# A nanobody against thioredoxin

Thioredoxin is a small redox protein with a pair of active-site cysteines. The site here takes in the active-site loop, a nearby strand edge and parts of the flanking helices.

Target sequence: MSSDLPVVVDFWAPWCGPCKQFAPIFEMVAAPFAERARFVKANTQNETVLGQRYNIRSIPTIAIFHHEQELARVSGAMSPQQLHKWLEEVLGGVGW

Starting nanobody: QVQLVESGGGLVQAGGSLRLSCAASGRTSGIEGMGWFRQAPGKERDIVAAIEWRSGKTYYADSVKGRFTISRDNAKNTVYLQMNSLKPEDTAVYYCNAGVLNAPLGLVEFSWGQGTQVTVSS

Numbering runs sequentially along each chain, not by an antibody scheme. All structures and outcomes here come from prediction, and none has been measured in an experiment.

In the starting model, the binder's CDR3 makes backbone hydrogen bonds to target R57, I59 and A77. Side chains from CDR1, CDR2 and CDR3 gather around target W15, while the framework rests on target Q45, T48, V49 and Q52. Every mutation is in the binder, and each mutant is compared with the working design, the best one so far.

## CDR3 along the target's strand edge

F110T replaces a ring that lies against target W15, I56, R57 and I59. The mutant ranks lower. Threonine keeps the backbone hydrogen bond to target R57 and adds a side-chain bond to that residue's backbone, but the packing is gone. The extra polar contact apparently cannot make up for the nonpolar surface that phenylalanine buries.

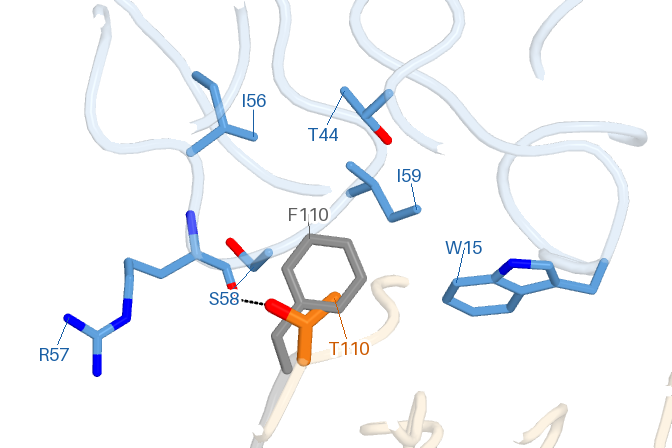
F110T beside target W15, I56, R57 and I59, with the old side chain gray, the new one orange and target residues blue. Only one of the repeated predictions is pictured each time, with dashes for its possible hydrogen bonds; the discussion ignores those that don't recur across predictions.

G106L adds a side chain where glycine offers only a backbone hydrogen bond to target A77. Predicted binding is stronger, and this becomes the working design. Leucine retains the bond and also packs on A77. It probably helps by covering a small nonpolar patch without disturbing the backbone pairing.

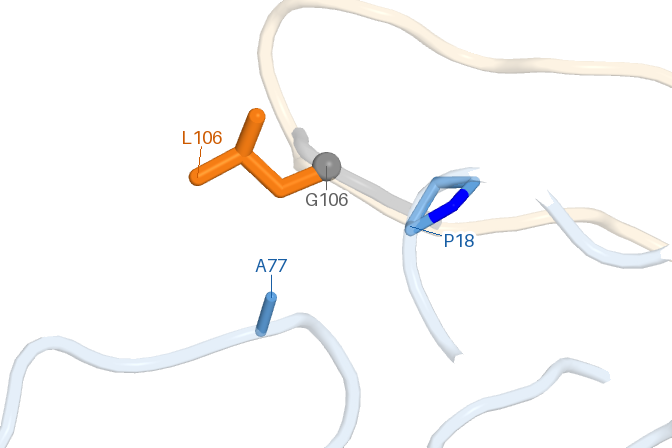
G106L with target P18 and A77.

Y59F, L106D and F110Y come together. Binder Y59 touches target P14, L106 sits on target A77, and F110 meets target W15, R57 and I59. The result is a large predicted loss. F59 contacts target Q45 instead of P14, and binder V108 loses its packing on target I59. D106 and Y110 keep the earlier contacts, with Y110 adding a hydrogen bond to target T44. A charge beside nonpolar A77 may be costly, though no mutation is isolated.

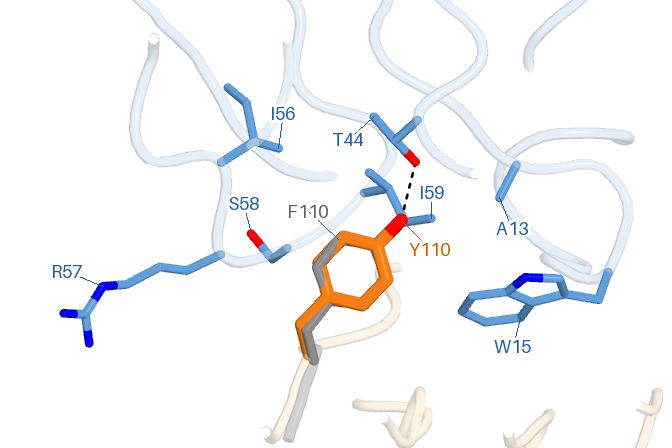
F110Y among target W15, T44, R57 and I59.

The next mutant combines G33A, L105R and V108T. Binder G33 grazes target W15, L105 skims target G76 and A77, and V108 packs on target W15, C16, P18 and I59. It comes out ahead in the prediction, so all three mutations join the working design. A33 now packs on W15, R105 only brushes G76, and T108 keeps W15 and the backbone bond to I59 while giving up its other packing. Binder Y59 gains target Q45, and binder E52 loses its salt bridge to target K20. Alanine's methyl against the tryptophan is a plausible benefit, but the credit cannot be divided.

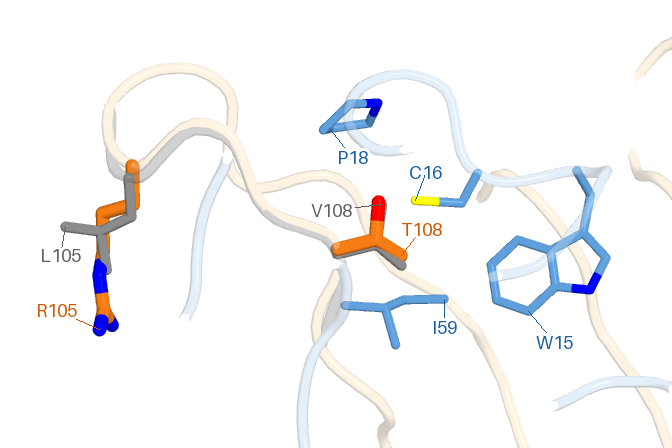
V108T and L105R, with target W15, C16, P18 and I59.

L107I, T108R and E109T alter a continuous stretch of CDR3. L107 lies on target S58, S75 and G76, T108 meets target W15 and I59, and E109 is at the fringe of target R57 and S58. The mutant ranks far lower, and the model cannot place it reliably. A long, charged arginine may not fit the space threonine occupies, although the other mutations could contribute.

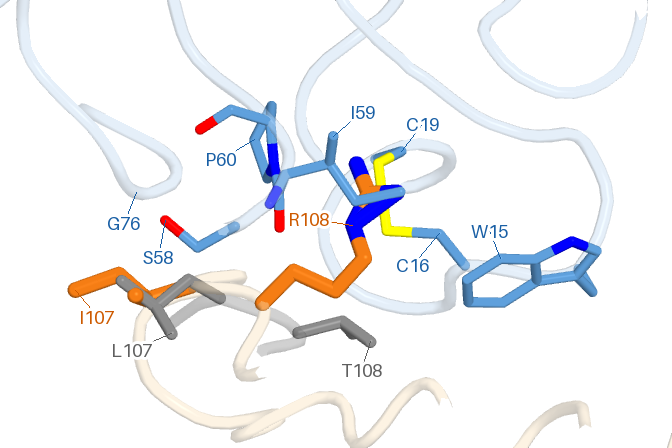
T108R and L107I overlaid on the working design's pose, near target W15, S58, I59 and G76.

## The loops around target W15

E32A, Y59V and L106F each touch a different CDR. Binder E32 packs on target W15 and hydrogen-bonds to the backbone of target G17, Y59 rests on target P14 and Q45, and L106 covers target A77. Predicted binding is much weaker. A32 still meets W15 but lacks the hydrogen bond, V59 hardly reaches Q45, and binder I47 loses target T48. F106 keeps leucine's contacts, so the shortened side chains at 32 and 59 are the more obvious suspects.

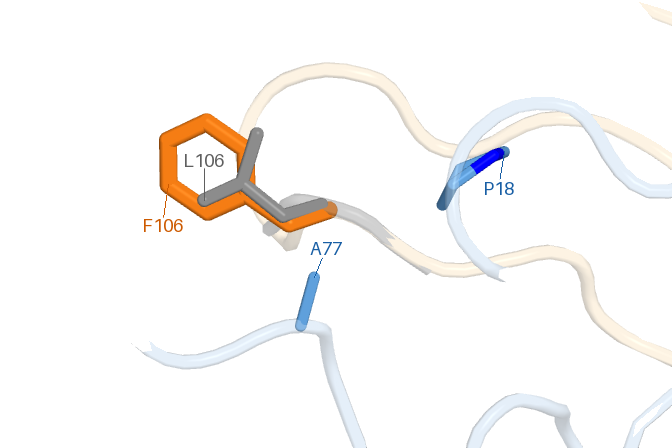
L106F with target P18 and A77.

E52D, L107F and F110W change two binder residues that touch target W15, E52 and F110, along with L107 on target S58, S75 and G76. This mutant falls far behind in the prediction. D52 and W110 keep their predecessors' contacts, whereas F107 retains only S58. A poorer fit at 107 may be part of the cause, but the contacts alone do not explain so large a drop.

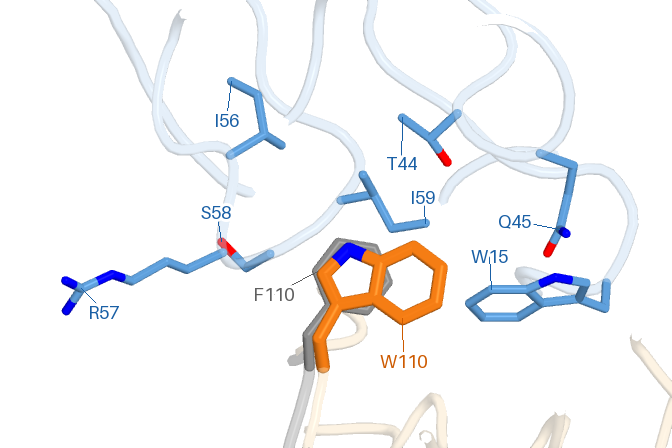
F110W among target W15, I56, R57 and I59.

E32P, G99V and L107N replace the glutamate bonded to target G17, a glycine just within reach of target W15, and the leucine on target S58, S75 and G76. The predicted loss is large, and no dependable pose emerges. Proline cannot supply glutamate's hydrogen bond, valine adds bulk, and asparagine makes a packing position polar. Any of these could matter.

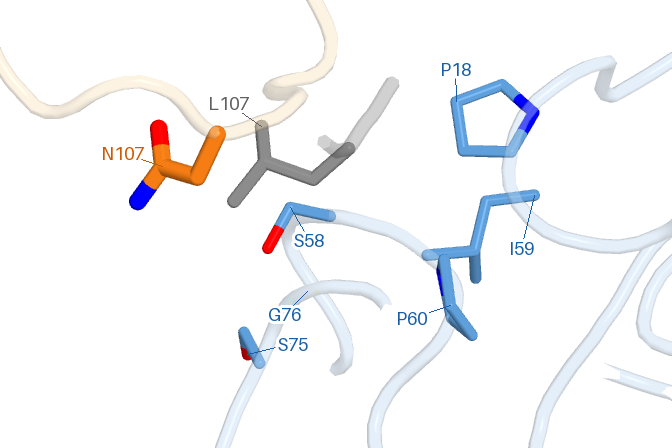
L107N overlaid on the working design's pose, near target S58, S75 and G76.

Y59R, E109D and F110L are tried together. Y59 contacts target P14 and Q45, E109 lightly touches target R57 and S58, and F110 packs on target W15, I56, R57 and I59. The mutant is predicted to bind much more weakly, with its placement uncertain. Removing aromatic rings from separate parts of the interface is a possible cause.

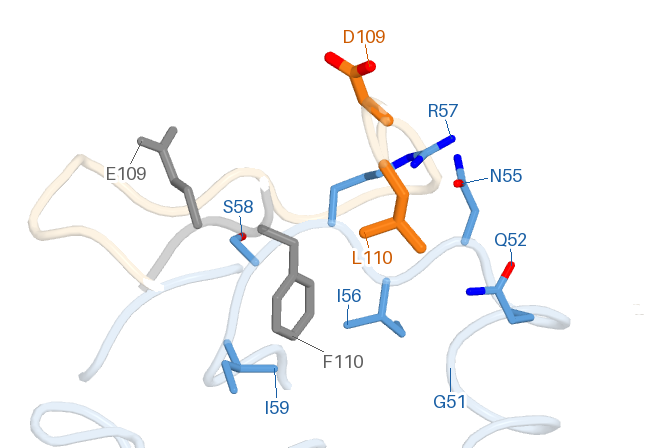
F110L and E109D overlaid on the working design's pose, near target I56, R57, S58 and I59.

## CDR3 side chains and the active-site loop

R105T, L106Y and F110I act on the binder residues that brush target G76, cover target A77 and sit between target W15 and the strand edge, respectively. The mutant ranks lower. T105 has no lasting contact, Y106 trades A77 and its backbone bond for target P18 and a hydrogen bond to target Q21, and I110 loses target I56. Binder R45 gains target T48 and binder T108 gains target I59, but binder E32 leaves W15, and binder D46 and I47 leave T48. The new contacts seem not to repay the lost ones.

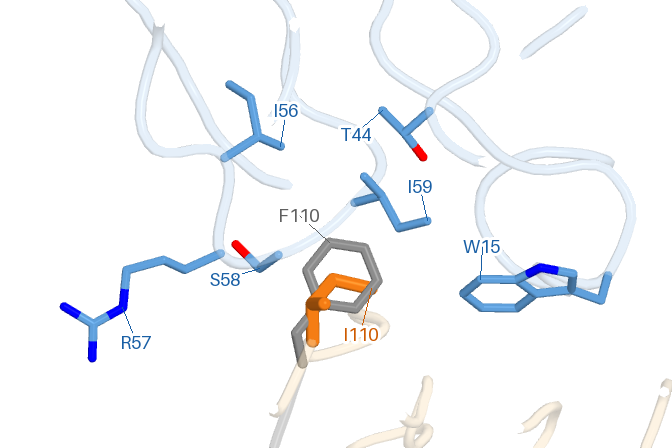
F110I among target W15, I56, R57 and I59.

L107F now appears alone, replacing the leucine on target S58, S75 and G76. Predicted binding is weaker. The ring keeps S58 and G76 but misses S75, suggesting that leucine's shape suits this surface better. The drop is smaller than with E52D and F110W added, so one or both of those probably carry a cost too.

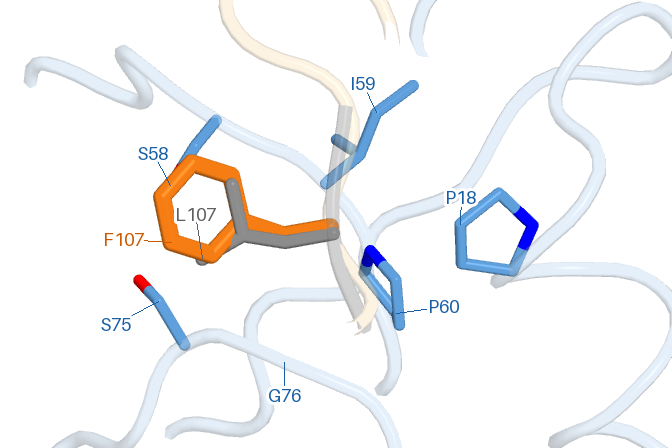
L107F with target S58, S75 and G76.

E32Q removes the charge from the side chain that packs on target W15 and bonds to the target G17 backbone. The outcome is a predicted loss. Q32 stays on W15 without the hydrogen bond, and binder Y59 loses target P14. Since the two side chains are nearly the same size, the carboxylate itself probably matters, as a stronger acceptor for a backbone NH at the start of a helix.

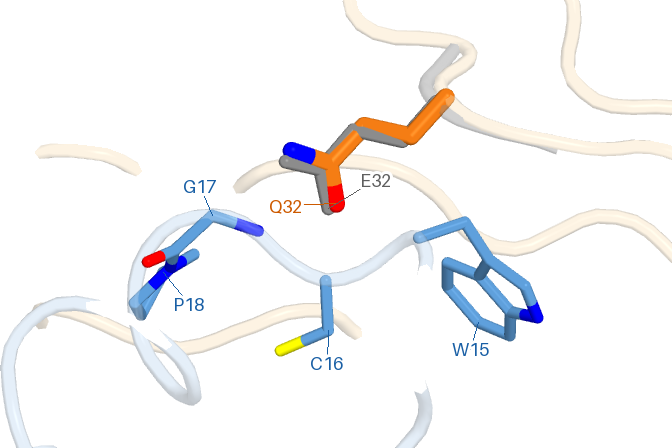
E32Q beside target W15, C16, G17 and P18.

T108G strips the side chain from a residue that packs on target W15 and pairs with the target I59 backbone. The mutant ranks far lower. The backbone bond survives, but the packing vanishes and the nanobody shifts. Binder E32 loses its bond to target G17, binder E52 leaves W15, and binder Y59 leaves target P14. A compact branched side chain here likely steadies the whole pose.

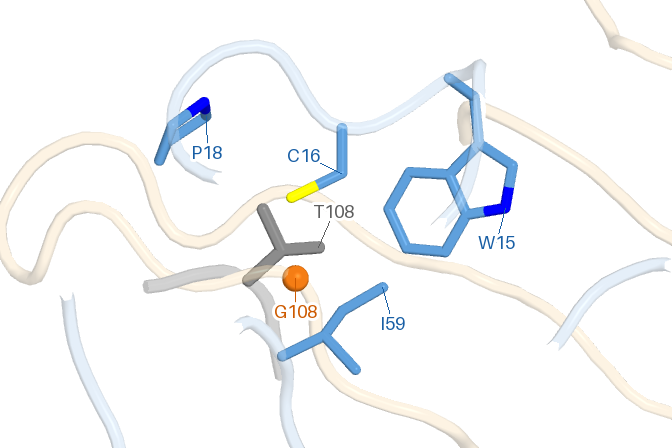
T108G with target W15, C16, P18 and I59.

## Target P18 and the surrounding surface

Y59A, L101S and F110H replace the binder's contacts with target P14 and Q45, with target P18, and with target W15 and the strand edge, respectively. Predicted binding is far weaker, and the model settles on no trustworthy arrangement. Each new residue is smaller or more polar, so a combined loss of hydrophobic packing is a reasonable guess.

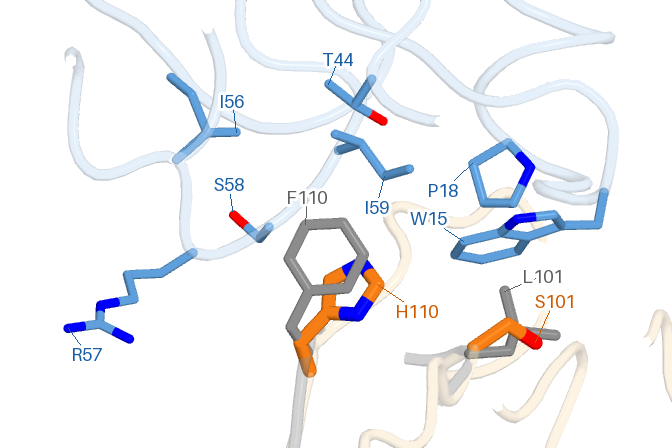
F110H and L101S overlaid on the working design's pose, near target W15, P18, R57 and I59.

L101N changes only the leucine that rests on target P18. It comes out far behind in the prediction. Asparagine makes just a glancing contact with the proline. The nonpolar ring offers an amide no hydrogen-bond partner, which may explain why this modest-looking contact matters so much.

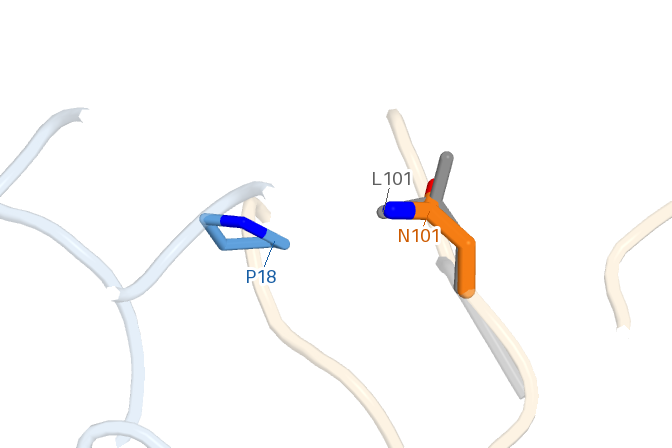
L101N beside target P18.

E32H, L106Q and T108P replace residues that hydrogen-bond to the backbones of target G17, A77 and I59, respectively. The mutant is predicted to bind far more weakly, and its pose is unresolved. Proline has no backbone NH and could disrupt the pairing with I59, though the effects at 32 and 106 cannot be separated from this.

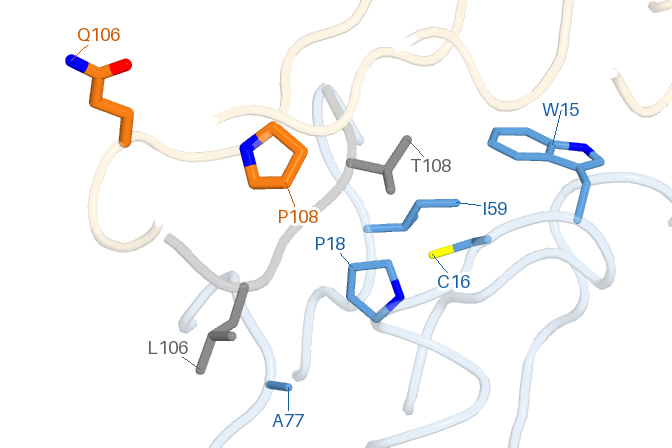
T108P and L106Q overlaid on the working design's pose, near target W15, I59 and A77.

A33V, A50V and G99R enlarge small residues. Binder A33 packs on target W15, while A50 and G99 only graze target Q45 and W15, respectively. The result is a large predicted loss, with no reliable placement on the target. Crowding around the tryptophan is a plausible but untested explanation.

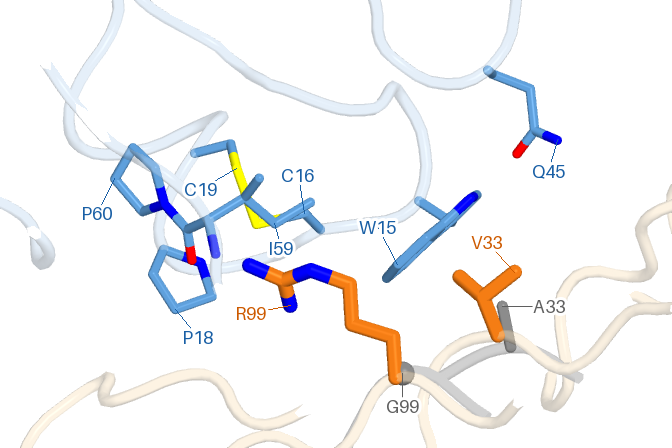
A33V and G99R overlaid on the working design's pose, near target W15, P18 and Q45.

## What this target wants

The best design overall carries G33A, L105R, G106L and V108T. It ranks far higher than the start, and its interface is predicted with confidence.

Final sequence: QVQLVESGGGLVQAGGSLRLSCAASGRTSGIEAMGWFRQAPGKERDIVAAIEWRSGKTYYADSVKGRFTISRDNAKNTVYLQMNSLKPEDTAVYYCNAGVLNAPRLLTEFSWGQGTQVTVSS

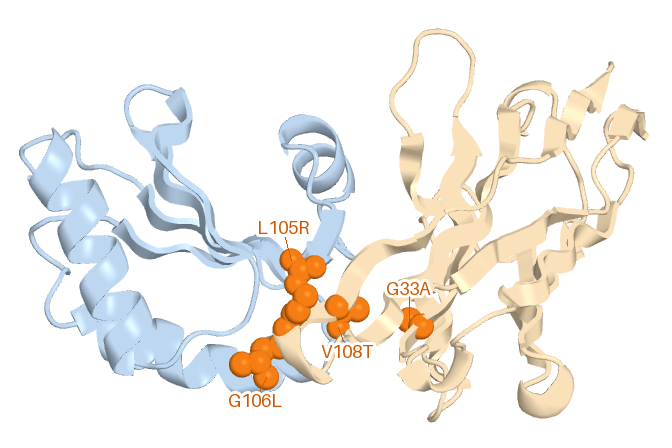
The final complex, with the target pale blue, the binder pale orange and side chains that differ from the start as orange spheres.

The predictions favor a CDR3 whose backbone at 106, 108 and 110 pairs with target A77, I59 and R57, supported by well-fitted side chains. Single mutations give the firmest evidence. They favor leucine at binder 101 on target P18, leucine at 106 on target A77, and leucine at 107 across target S58, S75 and G76. Against target W15 they favor a compact branched residue at 108 and phenylalanine at 110, along with glutamate at 32 to reach the target G17 backbone.

Combined mutations give weaker support for keeping alanine at binder 33, tyrosine at 59, and small residues at 50 and 99. The framework contacts with target T48 and Q52 remain untested by direct mutation.

The predictions argue against small polar replacements at binder 101 or 110, phenylalanine at 107, glycine at 108 and a neutral amide at 32. Added bulk around target W15 and proline in the paired stretch also look risky. In these models, a new side-chain hydrogen bond is a poor exchange for close packing that is already in place.